This is a design run against a DUF2203 family protein from bacteria, starting from an antibody Fv, with residues numbered sequentially along each chain.

Target sequence: MAEYKTKRIFTYEEALEALPQVQKITTEAIQEISVLAAQIFALRDEDQKKRYEKQQAVIVNNWVQTLEQMGCEVKGLWLVDFDNGEGYYCWQYPESNLEYFHGYTEGFAGRSKLF

Starting antibody, heavy and light chains: VH: DVQLQESGPSLVKPSQTLSLTCSVTGDSSGVRAVSWIRKFPGNRLEYMGYVTRRGSKNYNPSLKSRISITRDTSKNQYYLDLNSVTTEDTATYYCANASLKYWGQGTLVTVSA VL: DIVLTQSPATLSVTPGNSVSLSCRASQSVGQFLHWYQQKSHESPRLLIKAASIRISGIPSRFSGSGSGTDFTLSINSVETEDFGMYFCQQGSSDPLTFGGGTKLEIK

Predicted structure:
Amino acid sequence: MAEYKTKRIFTYEEALEALPQVQKITTEAIQEISVLAAQIFALRDEDQKKRYEKQQAVIVNNWVQTLEQMGCEVKGLWLVDFDNGEGYYCWQYPESNLEYFHGYTEGFAGRSKLF
Amino acid sequence: DVQLQESGPSLVKPSQTLSLTCSVTGDSSGVRAVSWIRKFPGNRLEYMGYVTRRGSKNYNPSLKSRISITRDTSKNQYYLDLNSVTTEDTATYYCANASLKYWGQGTLVTVSA
Amino acid sequence: DIVLTQSPATLSVTPGNSVSLSCRASQSVGQFLHWYQQKSHESPRLLIKAASIRISGIPSRFSGSGSGTDFTLSINSVETEDFGMYFCQQGSSDPLTFGGGTKLEIK
Repeated sequence: MAEYKTKRIFTYEEALEALPQVQKITTEAIQEISVLAAQIFALRDEDQKKRYEKQQAVIVNNWVQTLEQMGCEVKGLWLVDFDNGEGYYCWQYPESNLEYFHGYTEGFAGRSKLF
Repeated sequence: DVQLQESGPSLVKPSQTLSLTCSVTGDSSGVRAVSWIRKFPGNRLEYMGYVTRRGSKNYNPSLKSRISITRDTSKNQYYLDLNSVTTEDTATYYCANASLKYWGQGTLVTVSA
Repeated sequence: DIVLTQSPATLSVTPGNSVSLSCRASQSVGQFLHWYQQKSHESPRLLIKAASIRISGIPSRFSGSGSGTDFTLSINSVETEDFGMYFCQQGSSDPLTFGGGTKLEIK
């Protein structure tokens, strides 16, 4: 029975170990969203557009759920933060490394390089 | 399962220091910082600042000269001190976690002579 | 500081009808706009984060949209438990700021 917190505190090493899976999950979600976006762009039927937009919302919700089950915080599309107890190691698709940090209130724009 | 609870006096005189405690109970392992937020009469909300468990702090510049947020990690308690209060500081005070998802119930503090 | 302006200040609605609440930012906040509900004698409850991401456990009748400066919270088929205050909050720039709120009340 899986009963525990979905939020965790990461060391840099733990966040770095998680990053490849975070990147994979996010890339897959973006690919699914992009297929639907192309279909929506071609449509004039408002009811059909709404159906595809609901499908996109499901994909986003699943992406969020999966990342939160790993203990990450989703801060937006396509932003994933790793709480380290002082702030967040911060990753945005399609960054290849985990190189940024920001405090709890500084936001994405206030992030600084770690190295 | 975590709970946050504010406590402290409900009445403070002008020019005194307003002092509140946030107690964090239950499964607090993921609560590494506590924020303070206040709600004025008329429903205006103001973010006041935070302290991390390790002691790092960030204060709203509008309060920087008067505010101190501290903690006692052995008691899992976090403290708000607001100096030199006026009637303008009358508000309901909340503590919350860093992401503002888990909130205490709030405590009304009236500043009156 | 980023000013968030919510409109209308009060919105009267008959249960079963749908409503939209507006939040406008004084400068772009990107997607970093969050929505809270606060009922009488309760603490704020986070509904939507990052403009459109519904928090787990929030009913699907709540949805959010917008980016930059203009944001909307939509409630499809309002239920009696939905009455109360709604606040937006930006997380783009320090200090964090909140909107003035919209009161949703029964007509």

Everything reported here, structures and outcomes alike, was computed by modelling the complexes and judging their interfaces; nothing was measured in a lab.

The first round paired two heavy-chain swaps, T52L in CDR-H2 and S99R in CDR-H3. The result was a large predicted loss, so the starting antibody remained the parent sequence. T52 had hydrogen-bonded to target E86 while packing against E86 and Y104; L52 kept only the Y104 contact. S99 had hydrogen-bonded to target K7. R99 instead formed a salt bridge with D81 and packed on Y88, but sat near K75, another positive charge. The whole pose shifted, and heavy-chain S56 and light-chain D94 lost their hydrogen bonds to the target. Leucine cannot replace threonine's hydrogen bond, which may be part of the problem, though the two swaps can't be separated here.

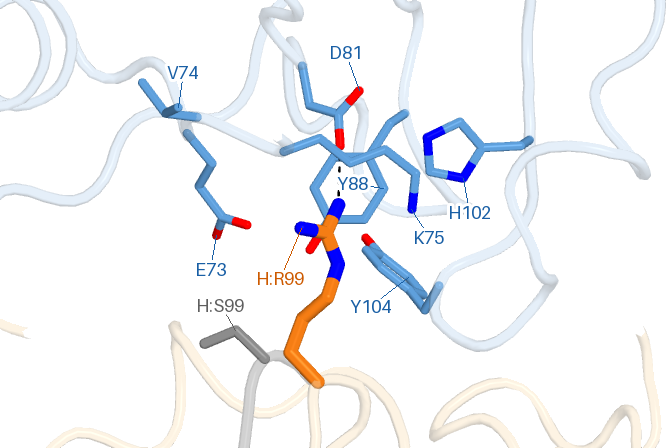
Heavy-chain S99R beside target residues E73, V74, K75, D81, Y88, H102 and Y104, with the old side chain in gray, the new one in orange and the target in blue. Throughout, dashed lines are the polar contacts of just the one model drawn; only those that persist from model to model count as bonds in the text.

Next came heavy-chain R32Y in CDR-H1 with light-chain S92Y in CDR-L3. Together they brought a predicted gain, and both were carried into the parent sequence. At heavy-chain 32, tyrosine rested on target I9 and G85 just as arginine had. The bigger change was at light-chain 92, where serine had only grazed the loop around E106, G107 and A109. Y92 packed on F108 and A109, and its backbone hydrogen-bonded with the backbone of both. A broad aromatic ring suits a neighbor like F108, which probably helped, although the pair was tested only as a pair.

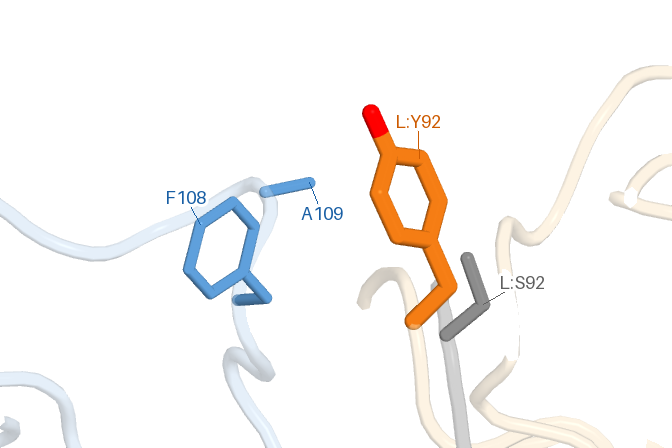
Light-chain S92Y beside target residues F108 and A109.

The third round tried heavy-chain Y50Q in CDR-H2 and light-chain R54K in CDR-L2. There was no clear predicted change, and the parent sequence stayed put. Q50 still packed on target Y104 and T105, as Y50 had. Light-chain 54 had no steady contact with the target as either arginine or lysine, two side chains of the same charge. Light-chain L96 did lose its packing on T105, but heavy-chain N58 picked up packing on that same residue, which may have evened things out.

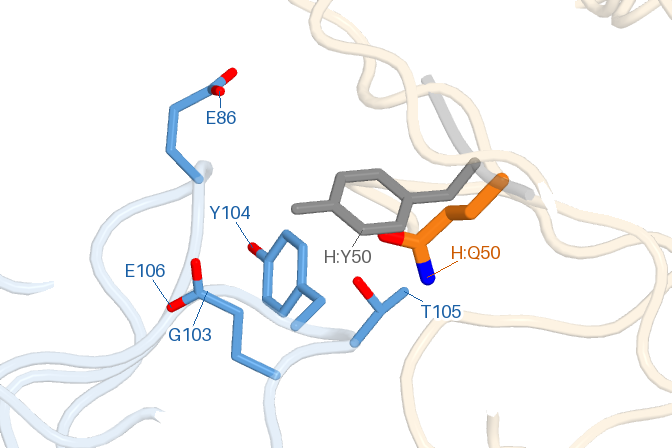
Heavy-chain Y50Q beside target residues E86, G103, Y104, T105 and E106.

Heavy-chain A98G, in CDR-H3, was then combined with light-chain Y92V, which removed the recently added tyrosine. This was a large predicted loss, and neither swap was kept. A98 had packed on target Y104; G98, with no side chain, hardly reached it. V92 kept some packing on A109 but lost the contact with F108 and the backbone hydrogen bonds. Both swaps trimmed away contact surface, a likely reason for the drop, but the round can't say which one cost more.

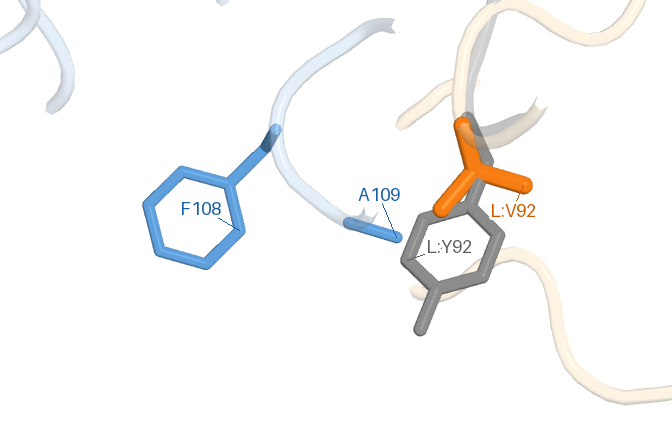
Light-chain Y92V beside target residues F108 and A109.

A single swap followed: heavy-chain S29Y, in CDR-H1. It produced a large predicted loss, and serine stayed. S29 had made only marginal contact with target T6. With tyrosine there, the model no longer settled on a reliable placement, so there are no new contacts to interpret. A side chain that much bulkier may simply crowd this edge of the interface.

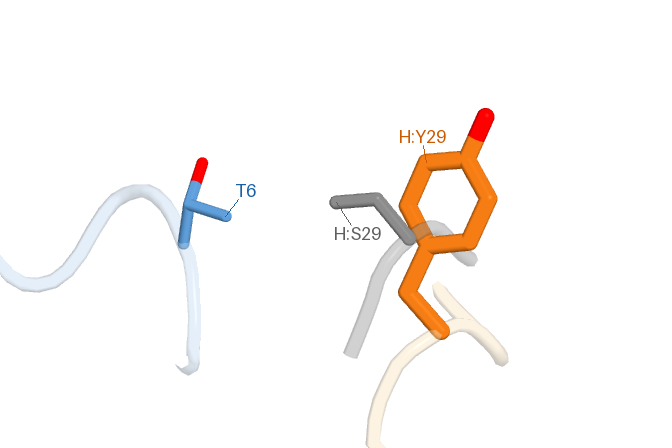
Heavy-chain S29Y beside target residue T6.

Two CDR-H2 positions changed together in the following round, heavy-chain Y50I and N58Y. The prediction barely moved, so the parent sequence was retained. I50 packed on target Y104 and T105 much as tyrosine had. N58 had hydrogen-bonded to T105 and E106, whereas Y58 packed on T105 instead. Trading polar contacts for packing may have come out roughly even, particularly as light-chain L96 also lost its hold on T105.

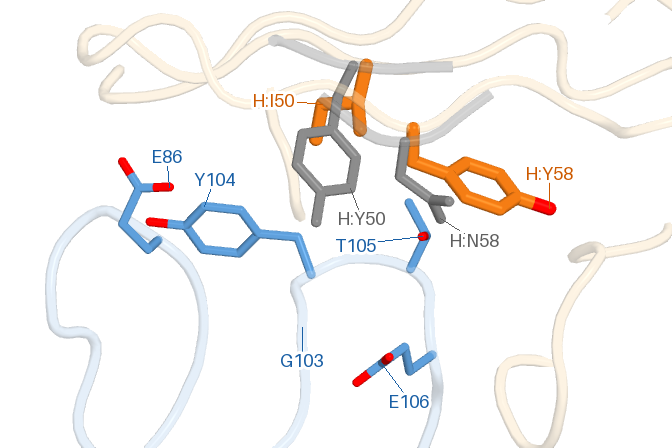
Heavy-chain Y50I and N58Y beside target residues E86, G103, Y104, T105 and E106.

CDR-H3 was revisited with heavy-chain A98V and S99R. Again the outcome was about level with the parent sequence, which was left unchanged. V98 kept the packing on target Y104. R99 packed on E73 and formed salt bridges with E73 and D83, where serine had made only faint contact. Such charge pairing looks attractive, but fixing a long, flexible side chain in place has a cost, which could explain why the new contacts brought no visible benefit.

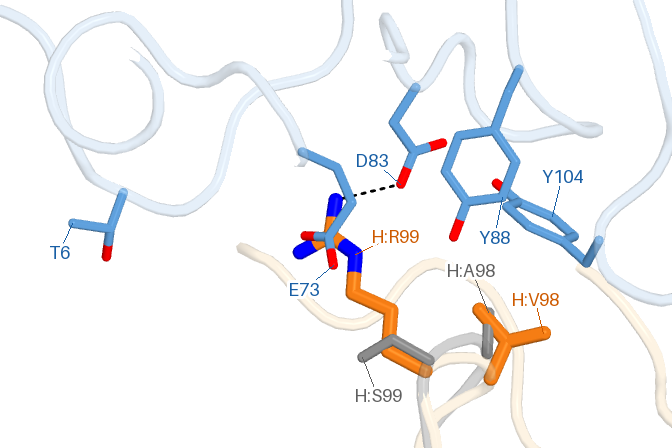
Heavy-chain S99R and A98V beside target residues T6, E73, D83, Y88 and Y104.

The round after that joined heavy-chain S56T in CDR-H2 to light-chain L96G in CDR-L3. No meaningful predicted difference appeared, and both were set aside. T56 preserved serine's hydrogen bond to target E86, as expected from two side chains that each carry a hydroxyl. G96 gave up leucine's packing on T105. Meanwhile heavy-chain Y50 gained hydrogen bonds to E106 and to the backbone of Y104, which may have made up for the missing leucine.

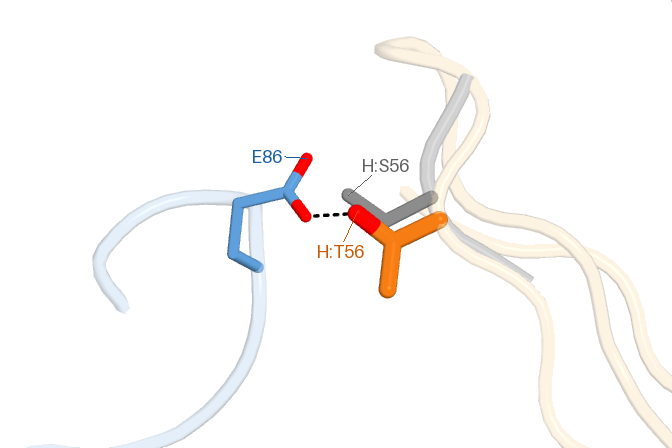
Heavy-chain S56T beside target residue E86.

Heavy-chain Y50V was tested next alongside light-chain F32Y, in CDR-L1. The pair suffered a large predicted loss and was dropped. In the parent sequence, Y50 packed on target Y104 and T105, while F32 packed on L79 and F108. With both replaced, neither position had a trustworthy placement. Valine offers far less surface than tyrosine, and the light-chain swap put a hydroxyl where a purely nonpolar ring had faced nonpolar residues; either could have hurt.

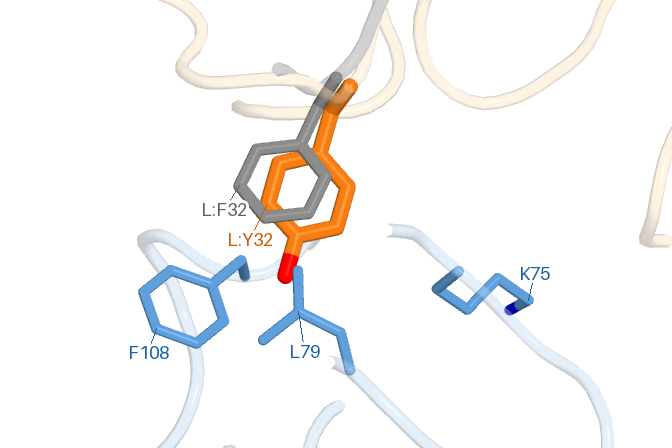
Light-chain F32Y beside target residues K75, L79 and F108.

Attention moved to CDR-L3 with light-chain S93N and L96H. This left the prediction essentially where it was, and the parent sequence continued. N93 packed on target A109, which serine had only brushed, and H96 packed on T105 as leucine had. D94, between them in the loop, gained a backbone-to-backbone hydrogen bond with T105. These modest additions didn't translate into a better prediction, and the contacts don't show why.

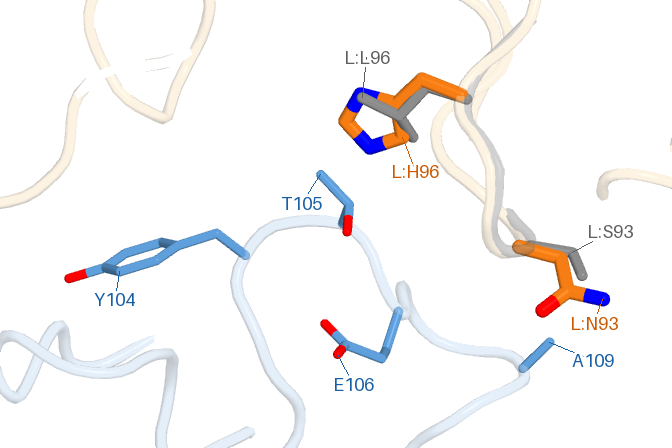
Light-chain S93N and L96H beside target residues Y104, T105, E106 and A109.

Heavy-chain D27E, in CDR-H1, was tried alone. It made no real predicted difference, and aspartate stayed. D27 had no steady contact with the target, and the longer glutamate only skimmed M1 and Y4. The charge was the same and the new contact slight, so a flat result is unsurprising.

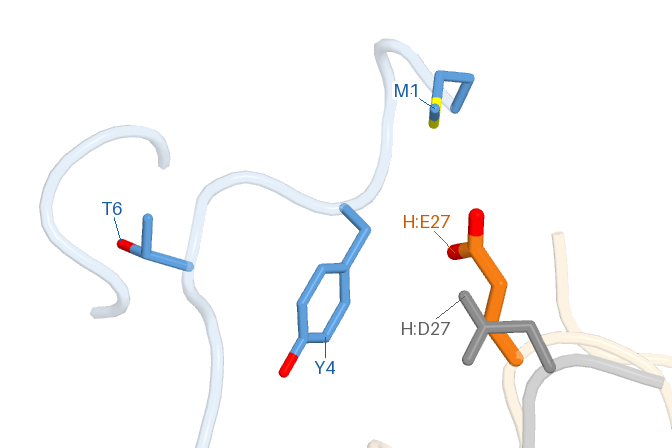
Heavy-chain D27E beside target residues M1, Y4 and T6.

Heavy-chain Y32L in CDR-H1 then came together with N58Y in CDR-H2, the latter's second appearance. The prediction once more held about steady, and the parent sequence was unchanged. L32 kept tyrosine's packing on target I9 and G85 and added D83. Y58 again exchanged hydrogen bonds to T105 and E106 for packing on T105. The patch around I9 apparently accepts a greasy side chain with or without an aromatic ring.

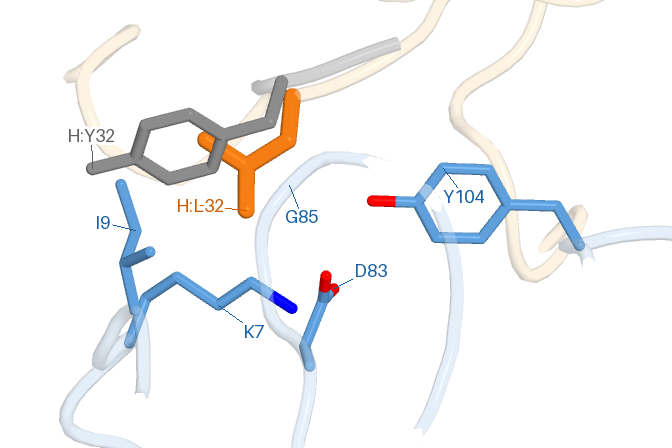
Heavy-chain Y32L beside target residues K7, I9, D83, G85 and Y104.

Heavy-chain Y50V returned, this time with light-chain F32I. The pair gave a predicted loss, and the parent sequence was kept. V50 still packed on target T105 but no longer on Y104. I32 held on to F108 but not L79, and light-chain Q31 lost its packing on G76. Both new side chains are smaller than the rings they replaced, so lost surface is a plausible cause, with the blame still undivided.

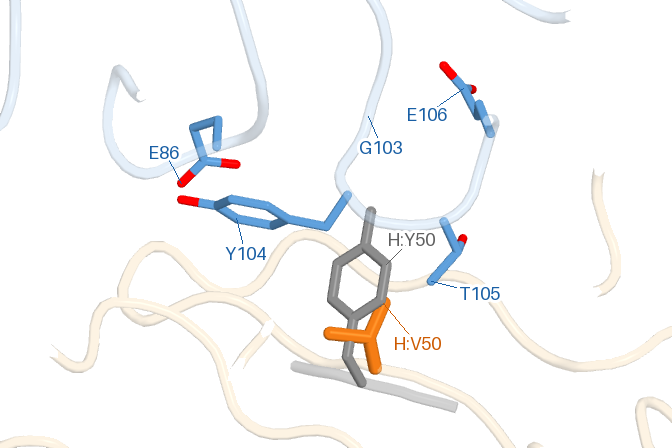
Heavy-chain Y50V beside target residues E86, G103, Y104, T105 and E106.

Light-chain F32I appeared again, now partnered with heavy-chain S56R in CDR-H2. This combination gave a predicted gain, and both swaps joined the parent sequence. S56 had made a single hydrogen bond to target E86. R56 packed on E86 and F101 and formed a salt bridge with E106. I32 again kept F108 and lost L79. A positive side chain suits this acidic neighborhood, a likely source of the gain, but the pairing doesn't prove it.

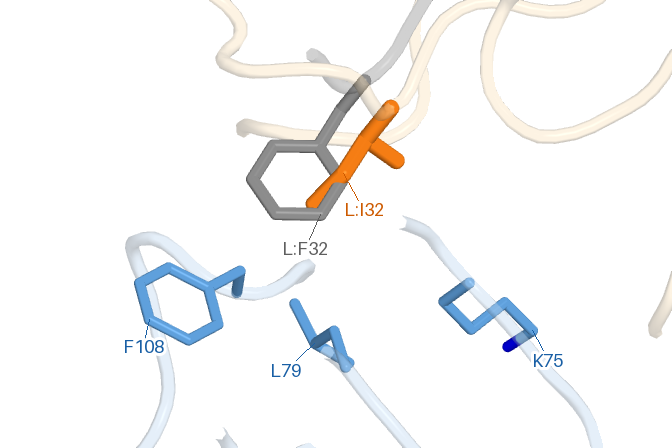
Light-chain F32I beside target residues K75, L79 and F108.

Two CDR-L2 swaps came next, light-chain I53T and I55L. They led to a predicted loss and were not adopted. I53 had packed on target V64 and V74; T53 kept only V64. Position 55 had no steady contact with the target before or after. Threonine is smaller and more polar than isoleucine, a poorer match for two valines, so I53T is the likelier culprit, though the swaps weren't tested apart.

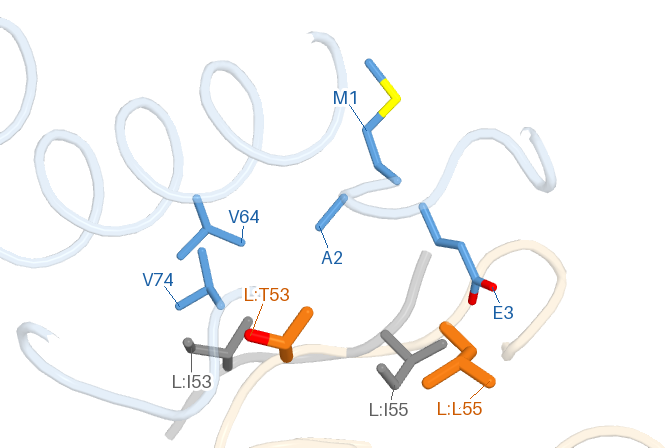
Light-chain I53T and I55L beside target residues M1, A2, E3, V64 and V74.

Light-chain Q31T, in CDR-L1, was made by itself. It gave a predicted gain and entered the parent sequence, with the credit all its own. Q31 had packed on target L77 and hydrogen-bonded to its backbone; T31 kept the hydrogen bond without the packing. Nearby, light-chain K49 gained a hydrogen bond to the backbone of V74 and A50 packed on G76, while heavy-chain N58 lost its hydrogen bond to T105. The shorter side chain may let its neighbors settle closer.

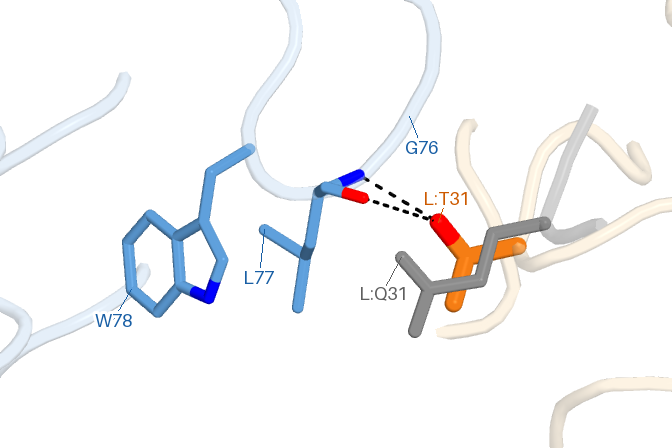
Light-chain Q31T beside target residues G76, L77 and W78.

That last parent sequence is the best design overall, a large predicted gain over the starting antibody. It carries heavy-chain R32Y and S56R plus light-chain Q31T, F32I and S92Y.

Final antibody, heavy and light chains: VH: DVQLQESGPSLVKPSQTLSLTCSVTGDSSGVYAVSWIRKFPGNRLEYMGYVTRRGRKNYNPSLKSRISITRDTSKNQYYLDLNSVTTEDTATYYCANASLKYWGQGTLVTVSA VL: DIVLTQSPATLSVTPGNSVSLSCRASQSVGTILHWYQQKSHESPRLLIKAASIRISGIPSRFSGSGSGTDFTLSINSVETEDFGMYFCQQGYSDPLTFGGGTKLEIK

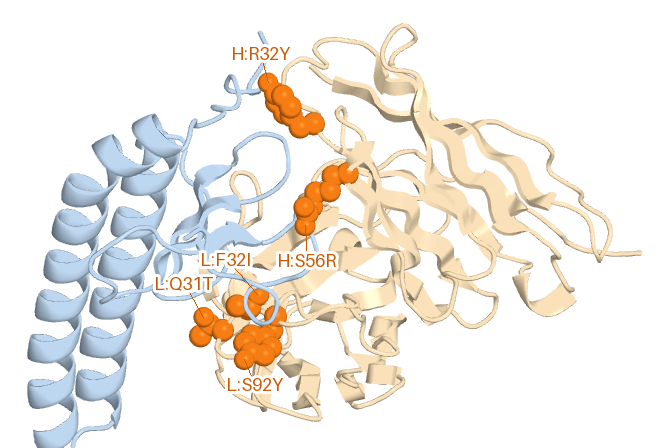
The whole final complex, with the target in pale blue, the binder in pale orange and the side chains that differ from the start as orange spheres.

What does this target want from a binder? On the heavy chain, the predictions favor a nonpolar or aromatic side chain at 32, over target I9 and G85, where tyrosine and leucine both served. Position 50 should cover Y104 and T105: tyrosine, glutamine and isoleucine all held up, while valine was in two losing pairs. Threonine at 52 and arginine at 56 suit the acidic E86 and E106, with the arginine's benefit seen only alongside a light-chain change. A small side chain such as alanine or valine fits at 98, against Y104.

On the light chain, tyrosine at 92 looks valuable beside F108 and A109, and isoleucine at 53 suits V64. Threonine at 31 is the one gain isolated by a single swap. Isoleucine at 32 appeared in both a losing and a winning pair, so its own effect is open. K49, never varied, pairs its positive charge with E68.

As for what to avoid, the clearest warning is tyrosine at heavy-chain 29, which failed alone. More tentatively, the predictions disfavor leucine at heavy-chain 52, glycine at heavy-chain 98 and valine at light-chain 92, each seen only in a losing pair. Extra contacts are no guarantee either: arginine at heavy-chain 99 found acidic partners without any predicted gain.